# Substitutions in an antibody Fv against an IDEAL domain-containing protein

The target was an IDEAL domain-containing protein from Bacillaceae.

Target sequence: MTVNHGGSLGMNYFLSYINLILVSRNCSLKQARDLTMELFFKNNIDQYGKETYERFMEAYRELEQKEV

Starting Fv, numbered sequentially along each chain: VH: QVQLVQSGAEVKKPGSSVKVSCKASGGSLRKESISWVRQAPGQGLEWMGWILSFLGETNYAQKFQGRVIITADESSNTAYMELNSLKSEDTAVYYCAKLGGAVDSDGGITLIIGLDIWGQGTMVTVSS VL: DIVLTQTPLSLPVSLGDQASISCRSSQSLVGRFGYTYLHWYLQKPGQSPKLLIYKVSNRFSGVPDRFSGSGSGTDFTLKISRVEAEDLGVYFCSQLGRGARVTFGAGTKLELK

A model of the two together, with the target as the first chain:
Amino acid sequence: MTVNHGGSLGMNYFLSYINLILVSRNCSLKQARDLTMELFFKNNIDQYGKETYERFMEAYRELEQKEV
Amino acid sequence: QVQLVQSGAEVKKPGSSVKVSCKASGGSLRKESISWVRQAPGQGLEWMGWILSFLGETNYAQKFQGRVIITADESSNTAYMELNSLKSEDTAVYYCAKLGGAVDSDGGITLIIGLDIWGQGTMVTVSS
Amino acid sequence: DIVLTQTPLSLPVSLGDQASISCRSSQSLVGRFGYTYLHWYLQKPGQSPKLLIYKVSNRFSGVPDRFSGSGSGTDFTLKISRVEAEDLGVYFCSQLGRGARVTFGAGTKLELK
């Protein structure tokens, strides 16, 4: 995955990232969330600043609503 | 712009193995996802597998499970595909290709989960 | 695995014609949260494939607007409003949907009559 130097990681990035995990692992949404925390964030909500973490959580919550 | 440059053509005997390299230039393979796709002469595209570097995970097409090994070496910026126990029906052009990203209308980055950059192909001929 | 069936396998045209290529999936490609990863590629003679359309209807960078993609579920279409010589080659649809495995259609050869 290559990102544009001027681009930011928003909700759409994390929607795609979570979906890629879900497709590759055939796992639950909750498992995909936990895996993203481990692999992307290194289990640190401040890894890339709190705004990035909030965009990730927005993506997760949107997908969580759709699962109902 | 990233380019993928593959190793040169190979002629192999049945029962041997081949390892094709795919080197990125103009960018990094760090945390990239690389697919391998082959095309037998006059035939269509056949997906072999990919490496999802950010997950540390490799997925292979059922047909190639047990015969193909896909790896990436971050230090050399190179991905590899090794195909073992070669047969004449493995004669094909082998492509590497990168999973793509796009900038959306808000200036953010998204994953398109399609193959946006392809290598030039490597002809592997297996003849007895 | 999901089978993608393209029709026609050969499409003879004159320059300036409209062209329409079908890709039909053996299963719905609508993913768990409504996403559909159905893509189109063009392979010109002697070249590597190139991404043309991603996620059903989005033109990749540099792709002329005479190309359009549409469809949903199991039925997808690529249209070319006015075929130019540079459009000749083989068109492949592809999907990602199950077990992180990609499959391709068999290809549609767009060629001059």

All structures and binding outcomes here were computed, not measured.

## Mutant 1: heavy-chain F54Y/I109S

F54Y/I109S amounted to a neutral change in predicted binding. Heavy-chain Y54 kept the phenylalanine's contact with target Y17 but lost L20. Heavy-chain I109 had rested against target V3, N4 and G7, with a backbone hydrogen bond to S8; serine only grazed L9 and Y13. Those lost contacts seemed dispensable, and the starting design remained the current lead.

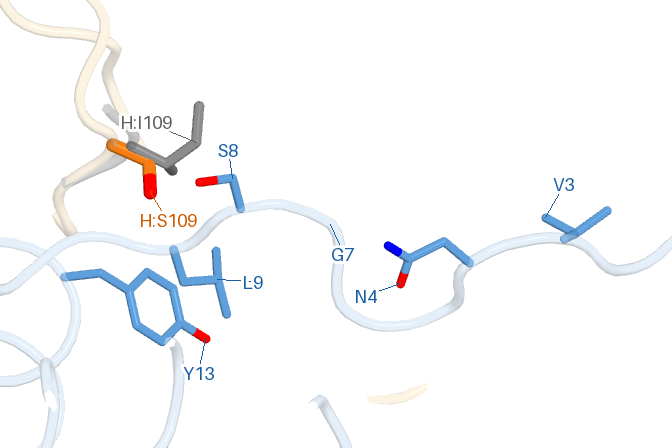
Heavy-chain I109S near target V3, N4, G7 and S8, with the old side chain gray, the new one orange and target residues blue. These views use one predicted model apiece and draw its polar contacts as dashes; the text goes by what most predictions agree on, which may be fewer bonds.

## Mutant 2: heavy-chain R30K/T110E

All told, R30K/T110E was predicted to bind about as well as the current lead. Heavy-chain R30 had only brushed target M1, and T110 had skimmed target N12, Y13 and S16. Neither replacement held a contact, but there was probably little to lose.

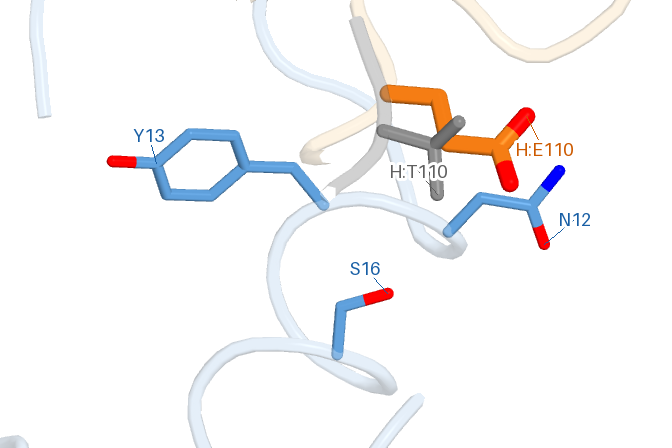
Heavy-chain T110E beside target N12, Y13 and S16.

## Mutant 3: light-chain F33H/Y37A

The F33H/Y37A mutant was expected to bind more weakly than the current lead. Light-chain F33 had nestled among target L22, L29, L63, K66 and E67, while light-chain Y37 just reached target N19. The mutant could not be placed reliably, so its contacts were unknown. Plausibly, polar histidine suited that leucine-rich patch poorly.

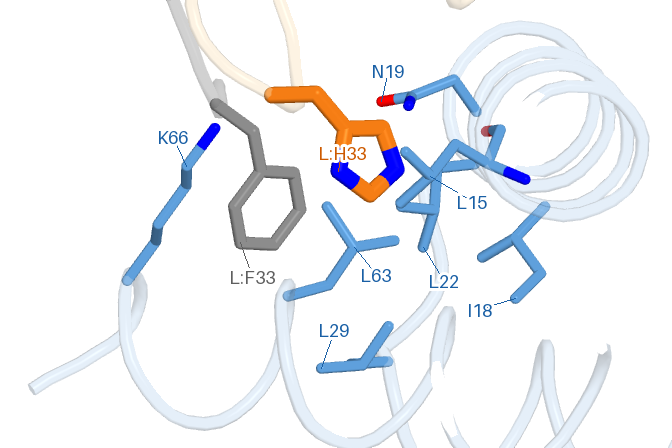
Light-chain F33H, overlaid on the earlier pose, with target L22, L29, L63 and K66.

## Mutant 4: heavy-chain L52F/F54L

L52F/F54L appeared to leave modelled binding unchanged. Heavy-chain L52 had hardly reached target S24; in a shifted pose, phenylalanine met M1 and L20. Heavy-chain L54 retained target Y17 but gave up L20, so moving the ring may simply have traded one hydrophobic contact for another.

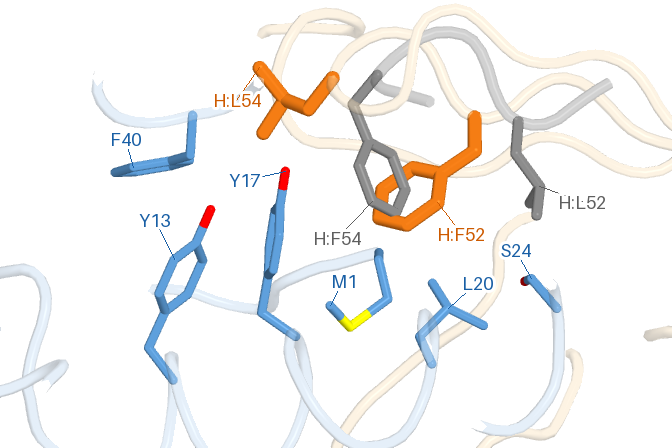
Heavy-chain L52F/F54L with target M1, Y17, L20 and S24.

## Mutant 5: heavy-chain E57D

For E57D, the computed call was no difference. The shorter acid preserved glutamate's packing and salt bridge with target R25 and added a hydrogen bond to S24. The extra bond brought no evident benefit, and the substitution was set aside.

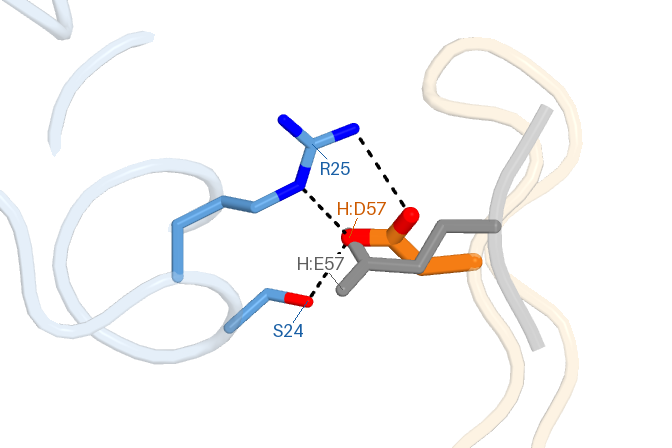
Heavy-chain E57D beside target S24 and R25.

## Mutant 6: heavy-chain L52M / light-chain Y37D

The predicted affinity of L52M/Y37D stayed level with the current lead. Flexible heavy-chain M52 lay against target L20 and S24, where leucine had only grazed S24. Light-chain D37 lost tyrosine's faint touch on target N19. The pose moved and other contacts formed, without net gain.

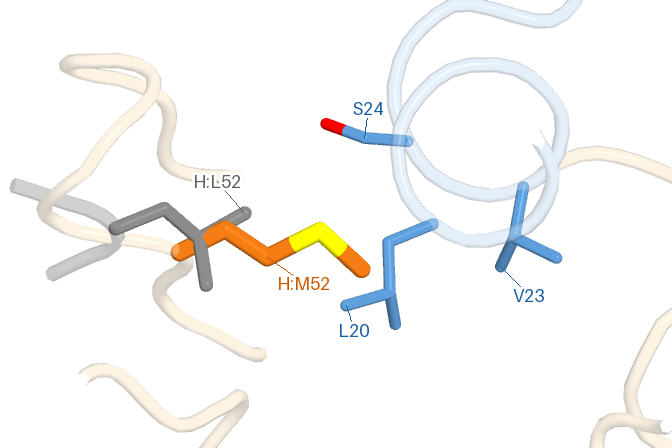
Heavy-chain L52M with target L20, V23 and S24.

## Mutant 7: heavy-chain S33L/G107S

S33L/G107S counted as an upgrade to predicted binding and became the current lead. Heavy-chain S33 had held no contact, whereas leucine lightly touched target L20 and V23. Heavy-chain S107 lost glycine's slight contact with target G7. The Fv also repositioned, bringing heavy-chain W50 against target S24. Extra hydrophobic surface facing the helix may have helped, but neither substitution was tested alone.

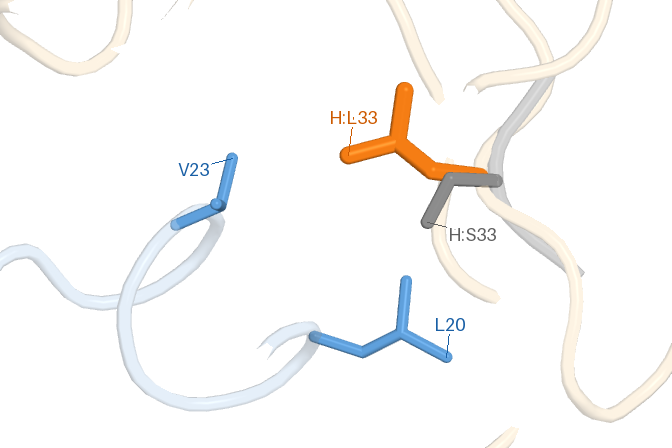
Heavy-chain S33L near target L20 and V23, with the old binder overlaid on the new pose.

## Mutant 8: heavy-chain E57D

All told, E57D was now predicted to bind more strongly, and it was carried forward. Aspartate again kept the salt bridge to target R25 and gained a hydrogen bond to S24. These contacts did not explain the difference from mutant 5; perhaps the new pose suited a shorter acid. A neutral substitution can be worth retesting once its surroundings change.

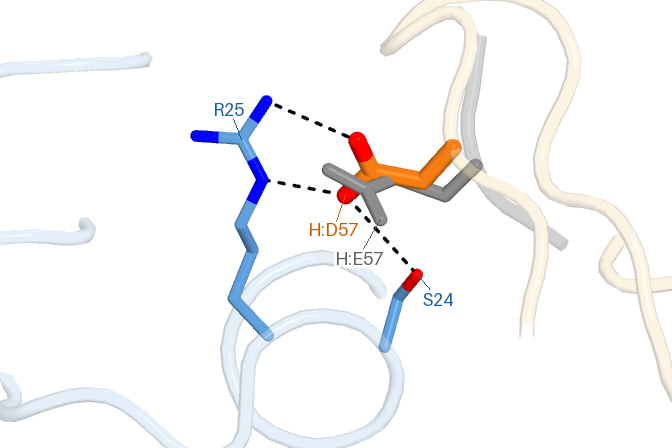
Heavy-chain E57D with target S24 and R25.

## Mutant 9: heavy-chain K31N/I109T

The K31N/I109T mutant was expected to bind more strongly and became the current lead. Heavy-chain K31 had leaned on target Y13, and asparagine formed a hydrogen bond there instead. Heavy-chain I109, by then against target L15 and E62, gave way to a threonine against K66. Small, uncharged polar groups may have fitted these sites better, though either could have supplied the gain.

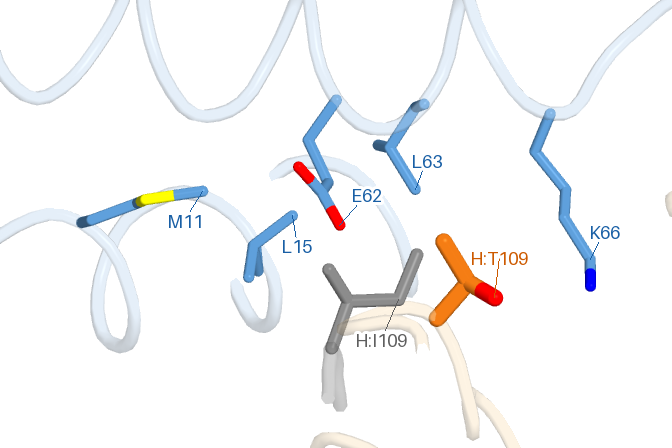
Heavy-chain I109T with target L15, E62 and K66.

## Mutant 10: heavy-chain T109Q/L111H

T109Q/L111H appeared to impair modelled binding. Heavy-chain Q109 lost target K66. Heavy-chain L111 had contacted target N19 and L63, with a backbone hydrogen bond to N19; histidine met only L15. As the pose shifted, heavy-chain W50, F54 and L55 lost target V23, L20 and I21, respectively, suggesting a looser hydrophobic fit along the helix.

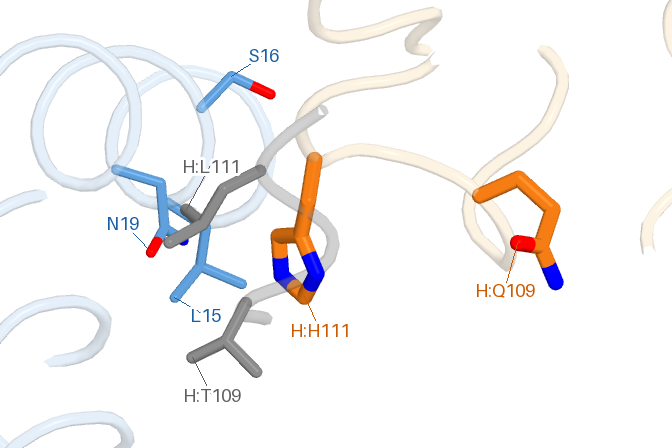
Heavy-chain T109Q/L111H near target L15, S16 and N19, with the old binder overlaid on the new pose.

## Mutant 11: heavy-chain L111T/I112L

For L111T/I112L, the computed call was worse. Heavy-chain T111 only skimmed target S16 and N19, losing leucine's packing and backbone hydrogen bond. Heavy-chain L112 kept target V23 and added N19, evidently without compensating. Together with mutant 10, this suggested that heavy-chain position 111 preferred a sizeable aliphatic side chain.

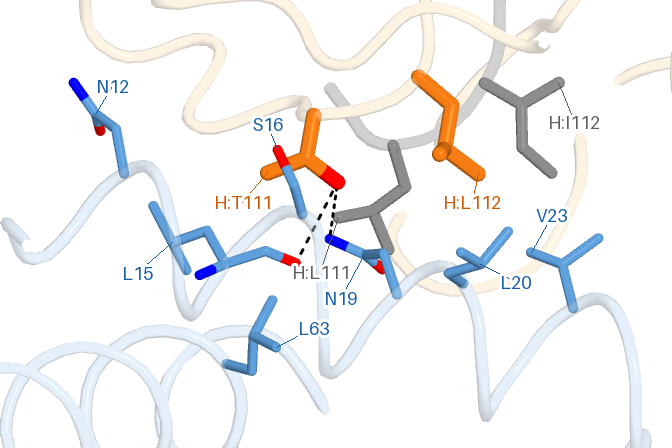
Heavy-chain L111T/I112L with target S16, N19, V23 and L63.

## Mutant 12: heavy-chain N59L/K98M

The predicted affinity of N59L/K98M sank far below the current lead. Heavy-chain N59 had hydrogen-bonded to the backbone of target S24, which a leucine side chain cannot do. Heavy-chain K98 had made no stable contact; methionine reached target H5 in an altered pose that separated heavy-chain F54 from target L20. Either the lost bond or a disturbed CDR-H3 base could have been responsible.

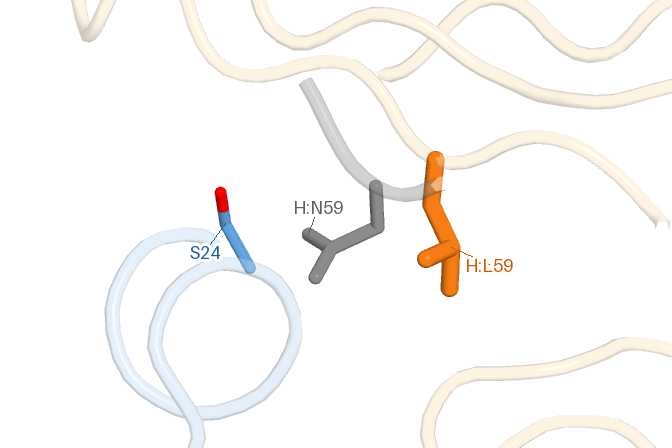
Heavy-chain N59L beside target S24.

## Mutant 13: heavy-chain V103W

V103W was a neutral substitution for predicted binding and was not kept. Valine had rested on target L15, whereas the much larger tryptophan found no lasting partner. That contact probably contributed little.

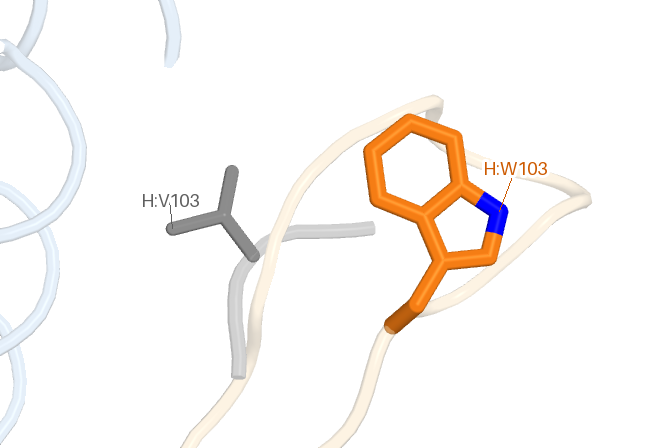
Heavy-chain V103W, with the old binder overlaid on the new pose and no target residue close enough to draw.

## Mutant 14: heavy-chain S107Y / light-chain F33H

All told, S107Y/F33H was predicted to bind more weakly. Heavy-chain Y107 lost serine's glancing contacts with target E62 and K66. In the shifted pose, light-chain H33 kept target E67 but released L22, L63 and K66. This echoed mutant 3, pointing to a need for phenylalanine's nonpolar ring, although F33H was never isolated.

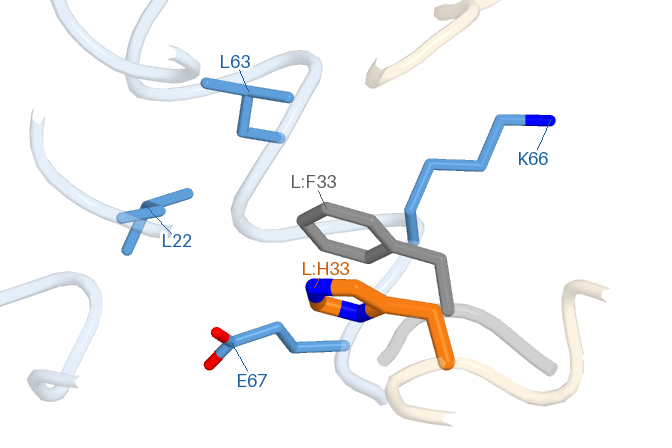
Light-chain F33H with target L22, L63, K66 and E67.

## Mutant 15: heavy-chain G101L/T110S

The G101L/T110S mutant was expected to bind more strongly and became the current lead. Heavy-chain G101 had offered no contact, while leucine reached target S16 and L20. Heavy-chain L33 also settled against target V23. Heavy-chain position 110 made no stable contact before or after, making the added leucine the likelier, though unproven, cause.

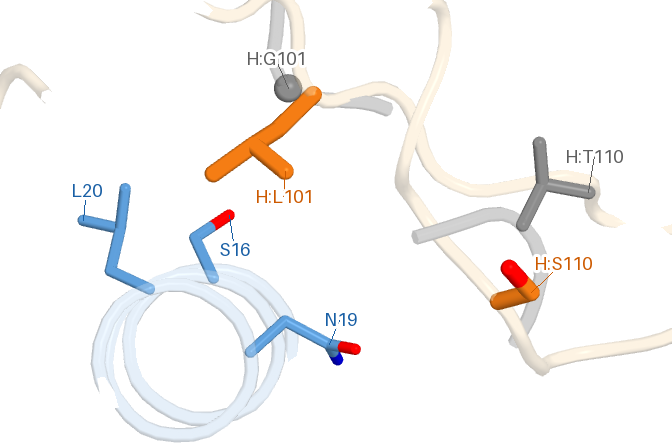
Heavy-chain G101L/T110S with target S16, N19 and L20.

## Mutant 16: heavy-chain L55H/L101S

L55H/L101S appeared to impair modelled binding severely. Heavy-chain L55 had lain against target I21 and R25; in a changed pose, histidine instead contacted L39 and hydrogen-bonded to its backbone. Heavy-chain S101 lost target L20 and scarcely reached S16, while heavy-chain L33 and W50 both left target V23. Making two leucines polar probably removed too much hydrophobic cover from the helix.

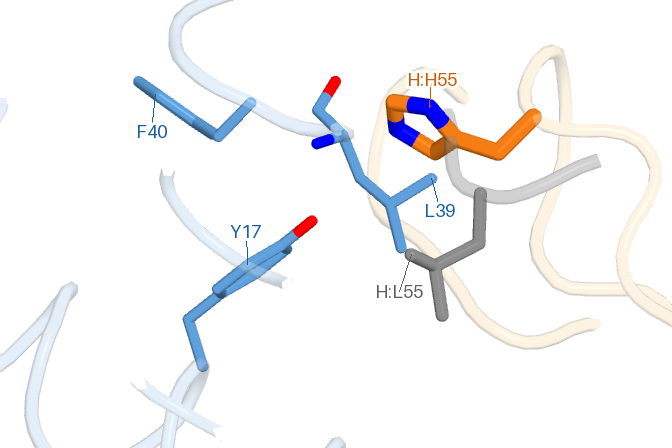
Heavy-chain L55H near target Y17, L39 and F40, with the old binder overlaid on the new pose.

## Mutant 17: light-chain F33Y/G99Q

For F33Y/G99Q, the computed call was far worse. Light-chain Y33 gained a hydrogen bond to target E67 but lost L22 and L63. Light-chain position 99, previously brushing target N26, formed a backbone hydrogen bond with V23, while heavy-chain L33 and W50 lost that valine. The new polar bonds apparently could not replace nonpolar packing.

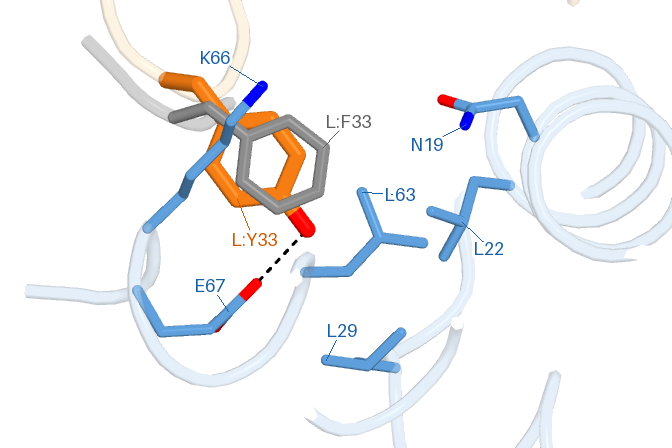
Light-chain F33Y with target L22, L63, K66 and E67.

## Mutant 18: heavy-chain L101Q / light-chain A100V

The predicted affinity of L101Q/A100V stayed level with the current lead, which was retained. Heavy-chain Q101 preserved leucine's contacts with target S16 and L20 and added hydrogen bonding to S16. Light-chain V100 met target R25 and N26, where alanine had only grazed N26. Reach may have mattered more than hydrophobicity at heavy-chain position 101.

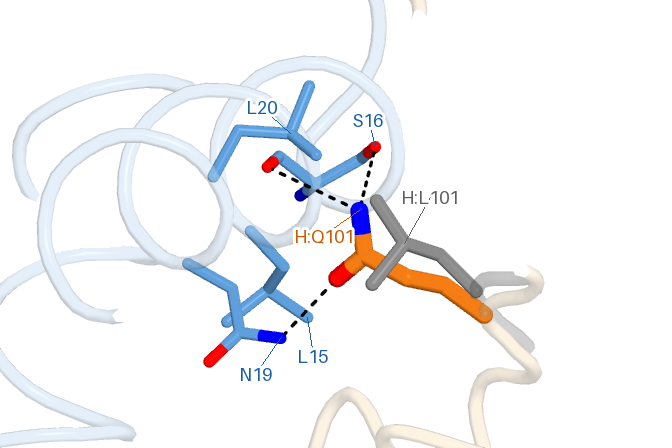
Heavy-chain L101Q with target L15, S16, N19 and L20.

## The final design and what the target wanted

The best design was mutant 15, carrying heavy-chain K31N/S33L/E57D/G101L/G107S/I109T/T110S and an unchanged light chain. It was predicted to bind far better than the start, with a confidently modelled interface.

Final sequence: VH: QVQLVQSGAEVKKPGSSVKVSCKASGGSLRNELISWVRQAPGQGLEWMGWILSFLGDTNYAQKFQGRVIITADESSNTAYMELNSLKSEDTAVYYCAKLGLAVDSDSGTSLIIGLDIWGQGTMVTVSS VL: DIVLTQTPLSLPVSLGDQASISCRSSQSLVGRFGYTYLHWYLQKPGQSPKLLIYKVSNRFSGVPDRFSGSGSGTDFTLKISRVEAEDLGVYFCSQLGRGARVTFGAGTKLELK

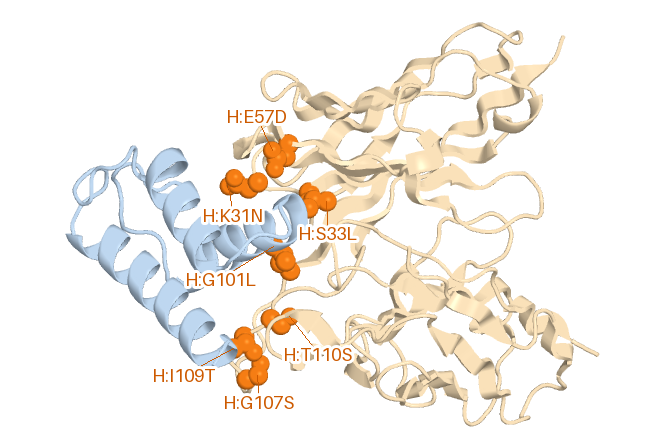
The final complex, with the target pale blue, the binder pale orange and side chains that differ from the start as orange spheres.

The predictions favored hydrophobic cover over the target helix at Y17, L20, I21 and V23, supplied by heavy-chain L33, W50, L52, F54, L55, L99 and I112. They also favored leucine at heavy-chain 111, beside target N19, and a side chain at heavy-chain 101 long enough to reach target S16 and L20, whether leucine or glutamine. At the patch around target L22 and L63, designs with light-chain F33 fared best.

Around this core, the favored polar contacts were heavy-chain D57 with target R25, heavy-chain N31 with target Y13, and the unvaried light-chain R32 with target E67. Small heavy-chain S107 and T109 sat beside target K66.

The predictions argued against histidine or tyrosine at light-chain 33, polar replacements at heavy-chain 111, and the heavy-chain pairs L55H/L101S and N59L/K98M, though each warning came from paired substitutions. Overall, they favored new hydrogen bonds only where the hydrophobic packing survived.